Student: The target is a LuxR C-terminal-related transcriptional regulator from Actinomycetes, possibly just one domain of it: MLDALLSNIRKPPSALLDNLSAQDLQLWTLLATGMETGDIAHRMLVSERTAKRMVAALLHKLGVSNRIAAAALAGRYRLLDDVAEPGRIS

The starting binder is a nanobody: EVQLVESGGGLVQAGGSLRLSCAASGSDIIFYLSRWYRQAPGKQRELVASIDIIDRTKYVDSVKGRFTISRDNAENTLYLQMNSLKPEDTAVYYCWDRSFRSGGKDYWGQGTQVTVSS

Folding the sequences together gives this model.
Amino acid sequence: MLDALLSNIRKPPSALLDNLSAQDLQLWTLLATGMETGDIAHRMLVSERTAKRMVAALLHKLGVSNRIAAAALAGRYRLLDDVAEPGRIS
Amino acid sequence: EVQLVESGGGLVQAGGSLRLSCAASGSDIIFYLSRWYRQAPGKQRELVASIDIIDRTKYVDSVKGRFTISRDNAENTLYLQMNSLKPEDTAVYYCWDRSFRSGGKDYWGQGTQVTVSS
């Protein structure tokens, strides 16, 4: 299942990245950190209904069907900050 | 092609303040993971501060409470506010960004000198 979802979004990285807004990247990052939809709504100053709609639209843009697949894809595109290891330069 | 250009460095007395800016030019960029690094003479380049697209920040212990990283997405500019400067803060400061638009590439600025005199 995950492999099929990833193959459905194996578009060239620049094409996928060019179609995403800053808000899309914010939402994607929030999902990847495991934030629940209610907390996303509060963070983005929208209703829960609006947050659910935004998540659904993002999943559609990413070509995935659920947040687990979206989080896995976020790892592939290196969305999460790895500076928990001080002094590392790479 | 994207260029990151730092500005705001200079000579300042201990206890003083400086604000560094890092402006992106040349293309449409989204600052989604950004960092300031610094390198003092004879030392390795070290991470100073980072900020991600959801505004989570991290700092090296030696600058906590004195430095603040921030970002202005409308101006495509990354900032480092440096307060209560000490001579040990003397270094070349570099901005770094993992841009999401231009293929998810990592970009470095060329650096700006900060010199803190006693």

Where do they meet?

Tutor: The site includes the target's helical stretch from Ala22 to Leu30, its Tyr77, and the loop from Arg78 to Val83. Numbering runs sequentially along each chain, without an antibody scheme. All structures and binding effects here are computed, and none has been tested experimentally.

Student: What comes of Phe31Tyr and Leu33Ile in the binder's CDR1, with Gly104Val and Asp106Glu in CDR3?

Tutor: The design ranks far better and becomes the current lead. Ile33 adds the target's Leu80 to its Asp81 contact, and Val104 reaches the target's Tyr77, where glycine made no steady contact. Glu106 keeps the salt bridge to Arg78, and Tyr31 remains unengaged. Nearby, binder Tyr32 gains a hydrogen bond to Tyr77's backbone, though binder Arg101 loses its hydrogen bonds. Added nonpolar contact may help, but no single substitution can take the credit.

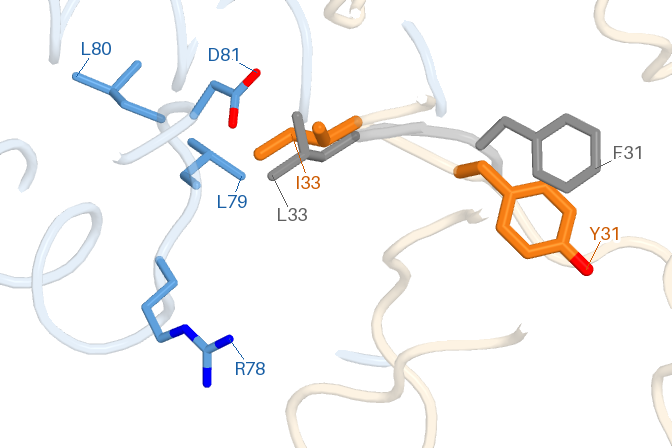
Leu33Ile and Phe31Tyr near the target's Arg78 to Asp81, with old side chains gray, new ones orange and target residues blue. In every panel, a dashed line is a polar contact in that particular model; the text goes by what most predictions agree on, which may be fewer bonds.

Student: And Val104Ile?

Tutor: It ranks worse. Isoleucine still rests against the target's Tyr77, while binder Ile33 loses Leu80. The extra carbon may nudge the fit without adding useful contact.

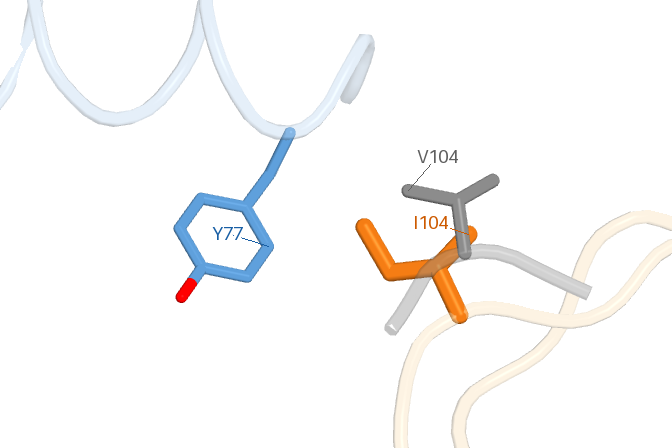
Val104Ile beside the target's Tyr77.

Student: What about Asp52Glu, Ile54Phe and Tyr59Phe in CDR2, plus Phe100Tyr in CDR3?

Tutor: That variant is far less likely to bind, by the model, and cannot be placed reliably. In the current lead, Phe100 nestles among the target's Leu25, Trp28, Tyr77 and Leu79, while Ile54 meets Gln26, Thr29 and Leu30. A buried hydroxyl or a bulky ring could disturb these fits, but their effects are inseparable here.

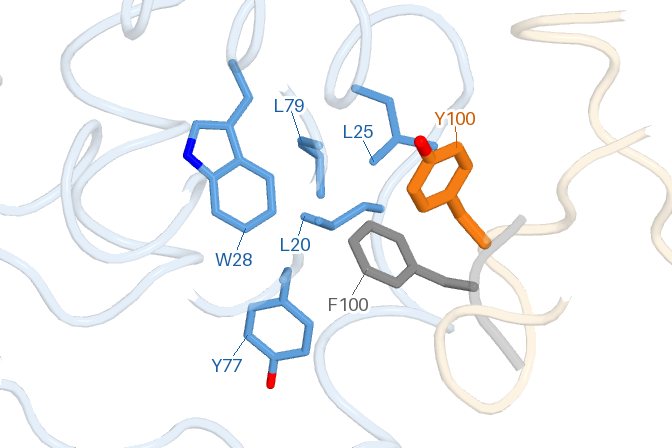
Phe100Tyr among the target's Leu20, Leu25, Trp28, Tyr77 and Leu79.

Student: How does Ser102Gly in CDR3 fare?

Tutor: The modelled interaction gets stronger, making this the current lead. Both residues hydrogen-bond through their backbone to the target's Asp18, so that contact does not explain the gain. Glycine may let the loop bend more comfortably.

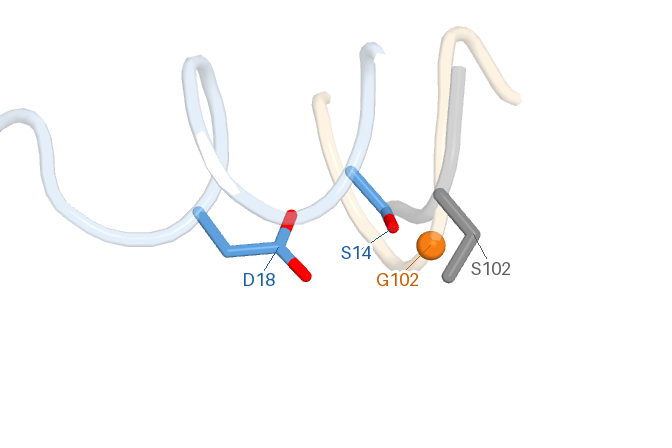
Ser102Gly near the target's Ser14 and Asp18.

Student: What happens with Arg56Phe, Lys58His, Gly102Tyr and Gly103Tyr?

Tutor: They rank far worse, with no dependable binding arrangement. Binder Arg56 and Lys58 only graze the target beforehand, and the glycines lie by its Asp18. Rings might crowd that edge or restrict CDR3.

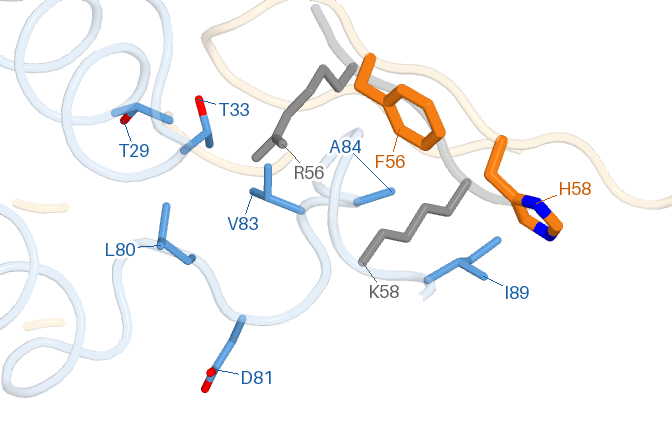
Lys58His and Arg56Phe near the target's Thr29, Thr33, Leu80, Asp81 and Val83.

Student: And Ile53Leu in CDR2?

Tutor: It is predicted to bind more weakly. Leucine keeps the contacts with the target's Leu25 and Gln26, including the backbone hydrogen bond, but neighboring binder Ile54 loses Gln26. Moving the side chain's branch point may unsettle the loop.

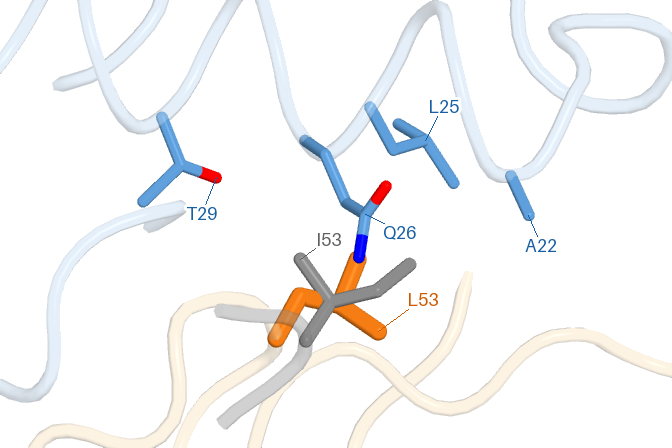
Ile53Leu against the target's Ala22, Leu25, Gln26 and Thr29.

Student: What do Ile30Phe, Tyr59Asn, Phe100Arg and Val104Pro do together?

Tutor: They are computed to be highly unfavorable, leaving the binder's position uncertain. Ile30 previously lies against the target's Ser21, Ala22 and Leu25. Arginine at 100 would put a charge into a hydrophobic pocket, a plausible cause, though proline or the larger residue at 30 could also contribute.

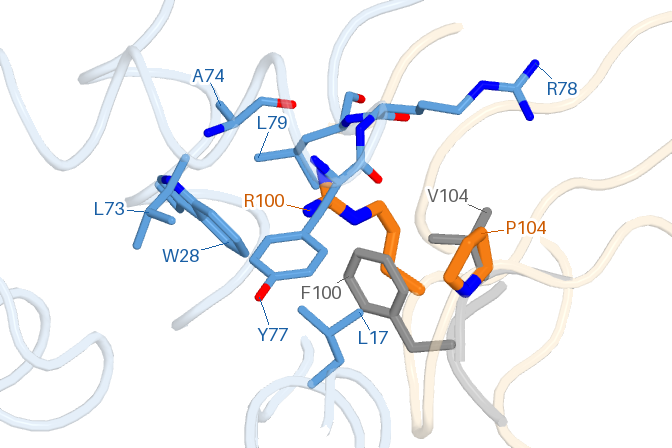
Phe100Arg and Val104Pro, overlaid on the earlier design's pose, near the target's Leu17, Trp28, Tyr77 and Leu79.

Student: What about Ile33Val?

Tutor: The modelled interaction gets much weaker. Valine loses the target's Leu80 and only brushes Asp81. Binder Tyr32 trades its bond to Tyr77 for bonds to Thr29 and Leu79's backbone, and binder Phe100 loses Trp28. Isoleucine's extra carbon seems to help seat the surrounding residues.

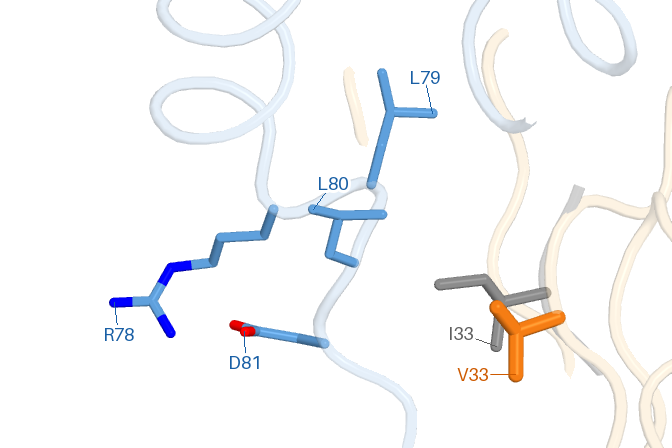
Ile33Val beside the target's Arg78 to Asp81.

Student: And Lys105Tyr in CDR3?

Tutor: It ranks worse. Neither residue contacts the target steadily, so the contacts leave this unexplained.

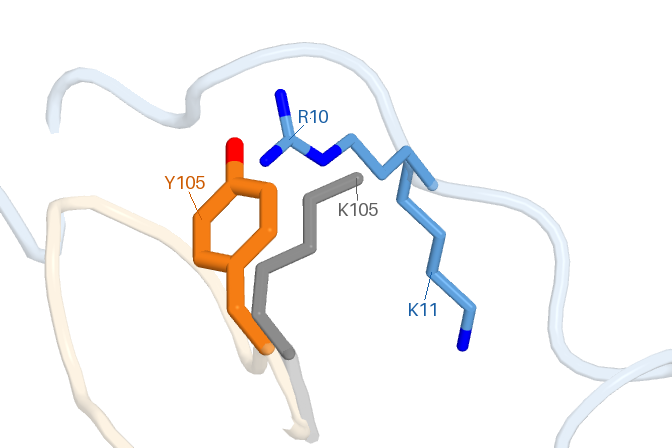
Lys105Tyr, with the old binder overlaid on the new pose, and the target's Arg10 and Lys11.

Student: How do Ser50Arg, Asp52Thr, Ile53His and Tyr59Gln in CDR2 turn out?

Tutor: By the model, binding is far less likely, and no trustworthy pose emerges. The set replaces both the small serine bonded to the target's Asp81 and the isoleucine against its Leu25. Arginine may be too long despite its complementary charge, or histidine too polar; this trial cannot say.

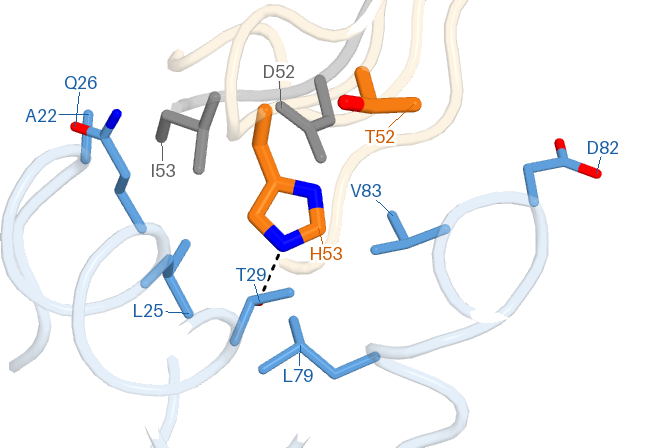
Ile53His and Asp52Thr near the target's Ala22, Leu25, Gln26 and Thr29.

Student: What of Arg35Tyr, Arg56Ser, Arg98Gln and Gly102Tyr?

Tutor: The combination ranks far worse and has no convincing placement. Tyrosine cannot reproduce binder Arg35's salt bridges to the target's Asp81 and Asp82. Binder Arg98 hydrogen-bonds to the backbone of the target's Arg78 despite their like charges, and glutamine may not reach. Lost charge pairing is a reasonable suspect, though it is not isolated.

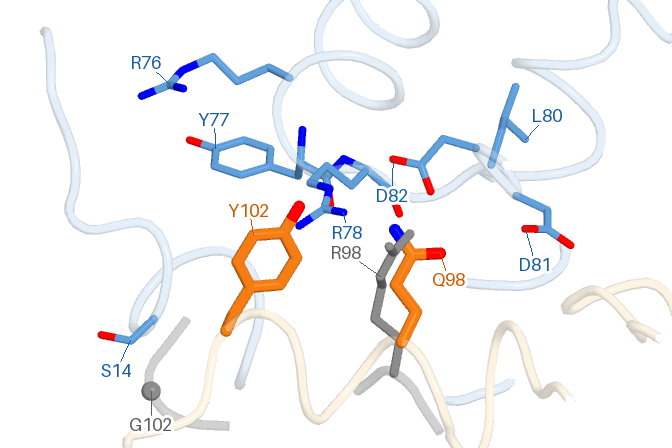
Arg98Gln and Gly102Tyr, overlaid on the earlier design's pose, near the target's Ser14, Tyr77 and Arg78.

Student: And Tyr32Ile in CDR1?

Tutor: It is predicted to bind much more weakly. Isoleucine still touches the target's Leu79 but has no hydroxyl to bond to Tyr77's backbone. CDR3 also loses its contacts with Trp28, Asp18 and, through Val104, Tyr77. Tyrosine therefore appears to help position the neighboring loop.

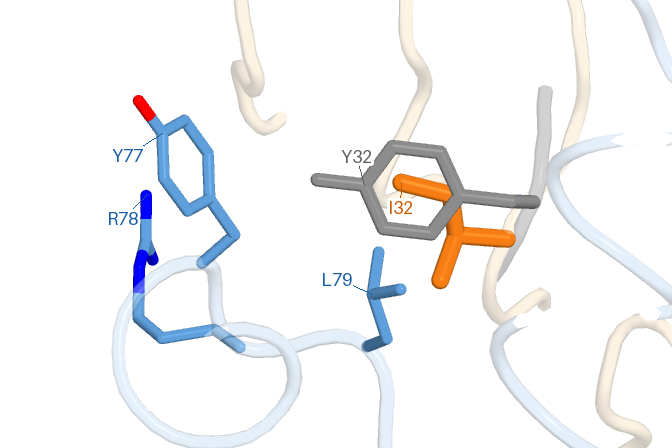
Tyr32Ile beside the target's Tyr77, Arg78 and Leu79.

Student: What does Ile53Phe do?

Tutor: It makes binding far less likely in the model, which finds no reliable pose. Given leucine's result too, the space against the target's Leu25 and Gln26 seems to favor isoleucine's shape, and a ring is probably too bulky.

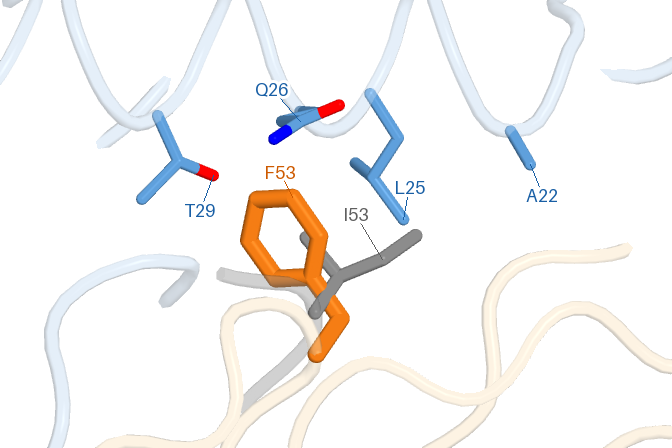
Ile53Phe by the target's Ala22, Leu25, Gln26 and Thr29.

Student: And Ser50Asn?

Tutor: That is computed to be unfavorable. Asparagine keeps the hydrogen bond to the target's Asp81 and also presses against that residue, so the larger group may simply crowd it.

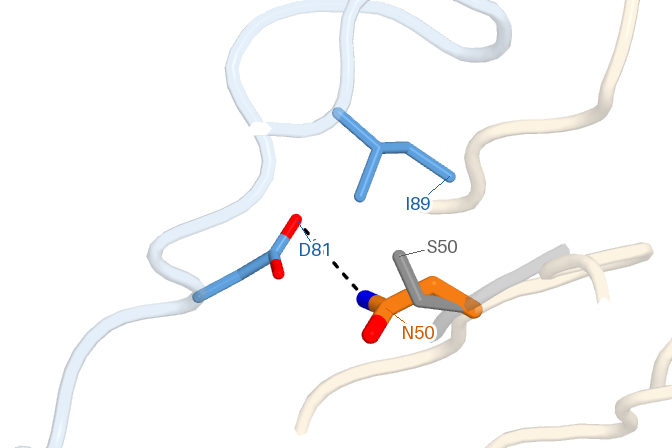
Ser50Asn near the target's Asp81 and Ile89.

Student: How about Ile54Leu?

Tutor: It ranks far worse. Leucine retains the contacts with the target's Gln26, Thr29 and Leu30 and the backbone hydrogen bond to Arg43, but the whole binder shifts. Its Tyr32 loses the bond to Tyr77, and its Ile33 and Arg35 let go of Asp81. Accommodating the different branching apparently costs contacts elsewhere.

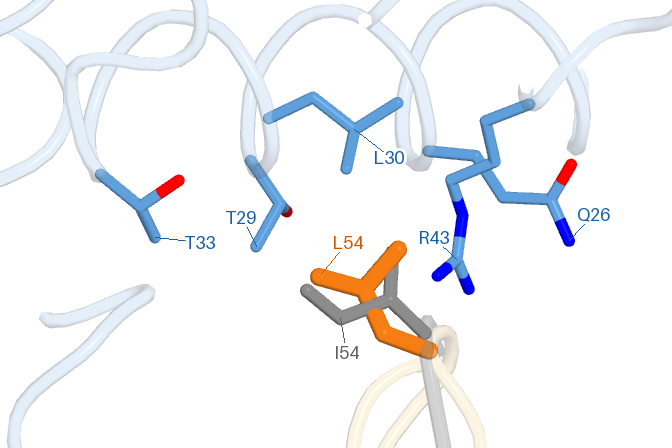
Ile54Leu among the target's Gln26, Thr29, Leu30, Thr33 and Arg43.

Student: And Ile54Ala?

Tutor: The modelled interaction weakens, though less than with leucine. Alanine keeps the target's Thr29, Leu30 and Arg43 but loses Gln26, as does binder Ile53's backbone hydrogen bond. Underfilling this spot seems less costly than filling it with a mismatched shape.

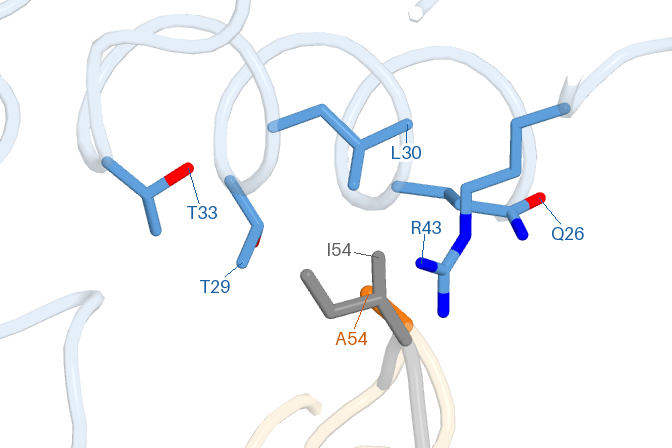
Ile54Ala among the target's Gln26, Thr29, Leu30, Thr33 and Arg43.

Student: Which design comes out best overall?

Tutor: The one carrying Phe31Tyr, Leu33Ile, Ser102Gly, Gly104Val and Asp106Glu, which ranks far better than the start and has a confidently predicted interface: EVQLVESGGGLVQAGGSLRLSCAASGSDIIYYISRWYRQAPGKQRELVASIDIIDRTKYVDSVKGRFTISRDNAENTLYLQMNSLKPEDTAVYYCWDRSFRGGVKEYWGQGTQVTVSS

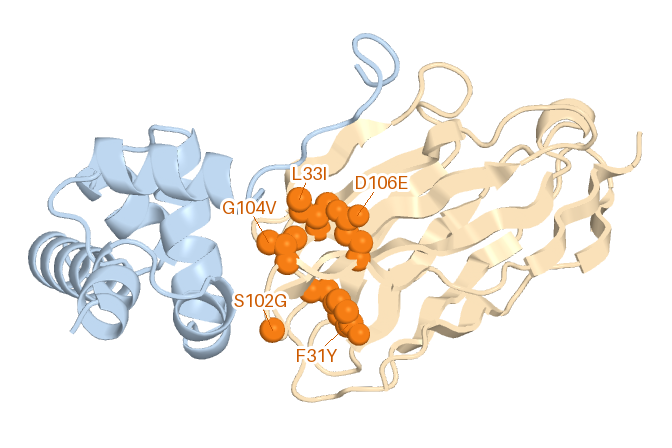
The final complex, with the target pale blue, the binder pale orange and side chains that differ from the start as orange spheres.

Student: So what does this target want from a binder?

Tutor: The predictions favor closely fitted nonpolar side chains: binder Ile53 and Ile54 along the target's Leu25 to Leu30, Ile33 against Leu80 and Asp81, and Val104 on Tyr77. Binder Tyr32 supplies a hydrogen bond to Tyr77's backbone, while small residues suit position 50, serine by Asp81, and position 102, glycine by Asp18.

The best model also has binder Phe100 in the hydrophobic pocket, Ile30 by Leu25, Arg35 paired with Asp81 and Asp82, and Arg98 and Glu106 engaging Arg78, although none of these is varied alone.

The predictions argue against rings at 53, leucine at 53 or 54, shortening 33 or 54, enlarging 50 or 104, and replacing Tyr32 with an aliphatic residue. On this surface, even a chemically similar substitution can weaken predicted binding if its shape differs.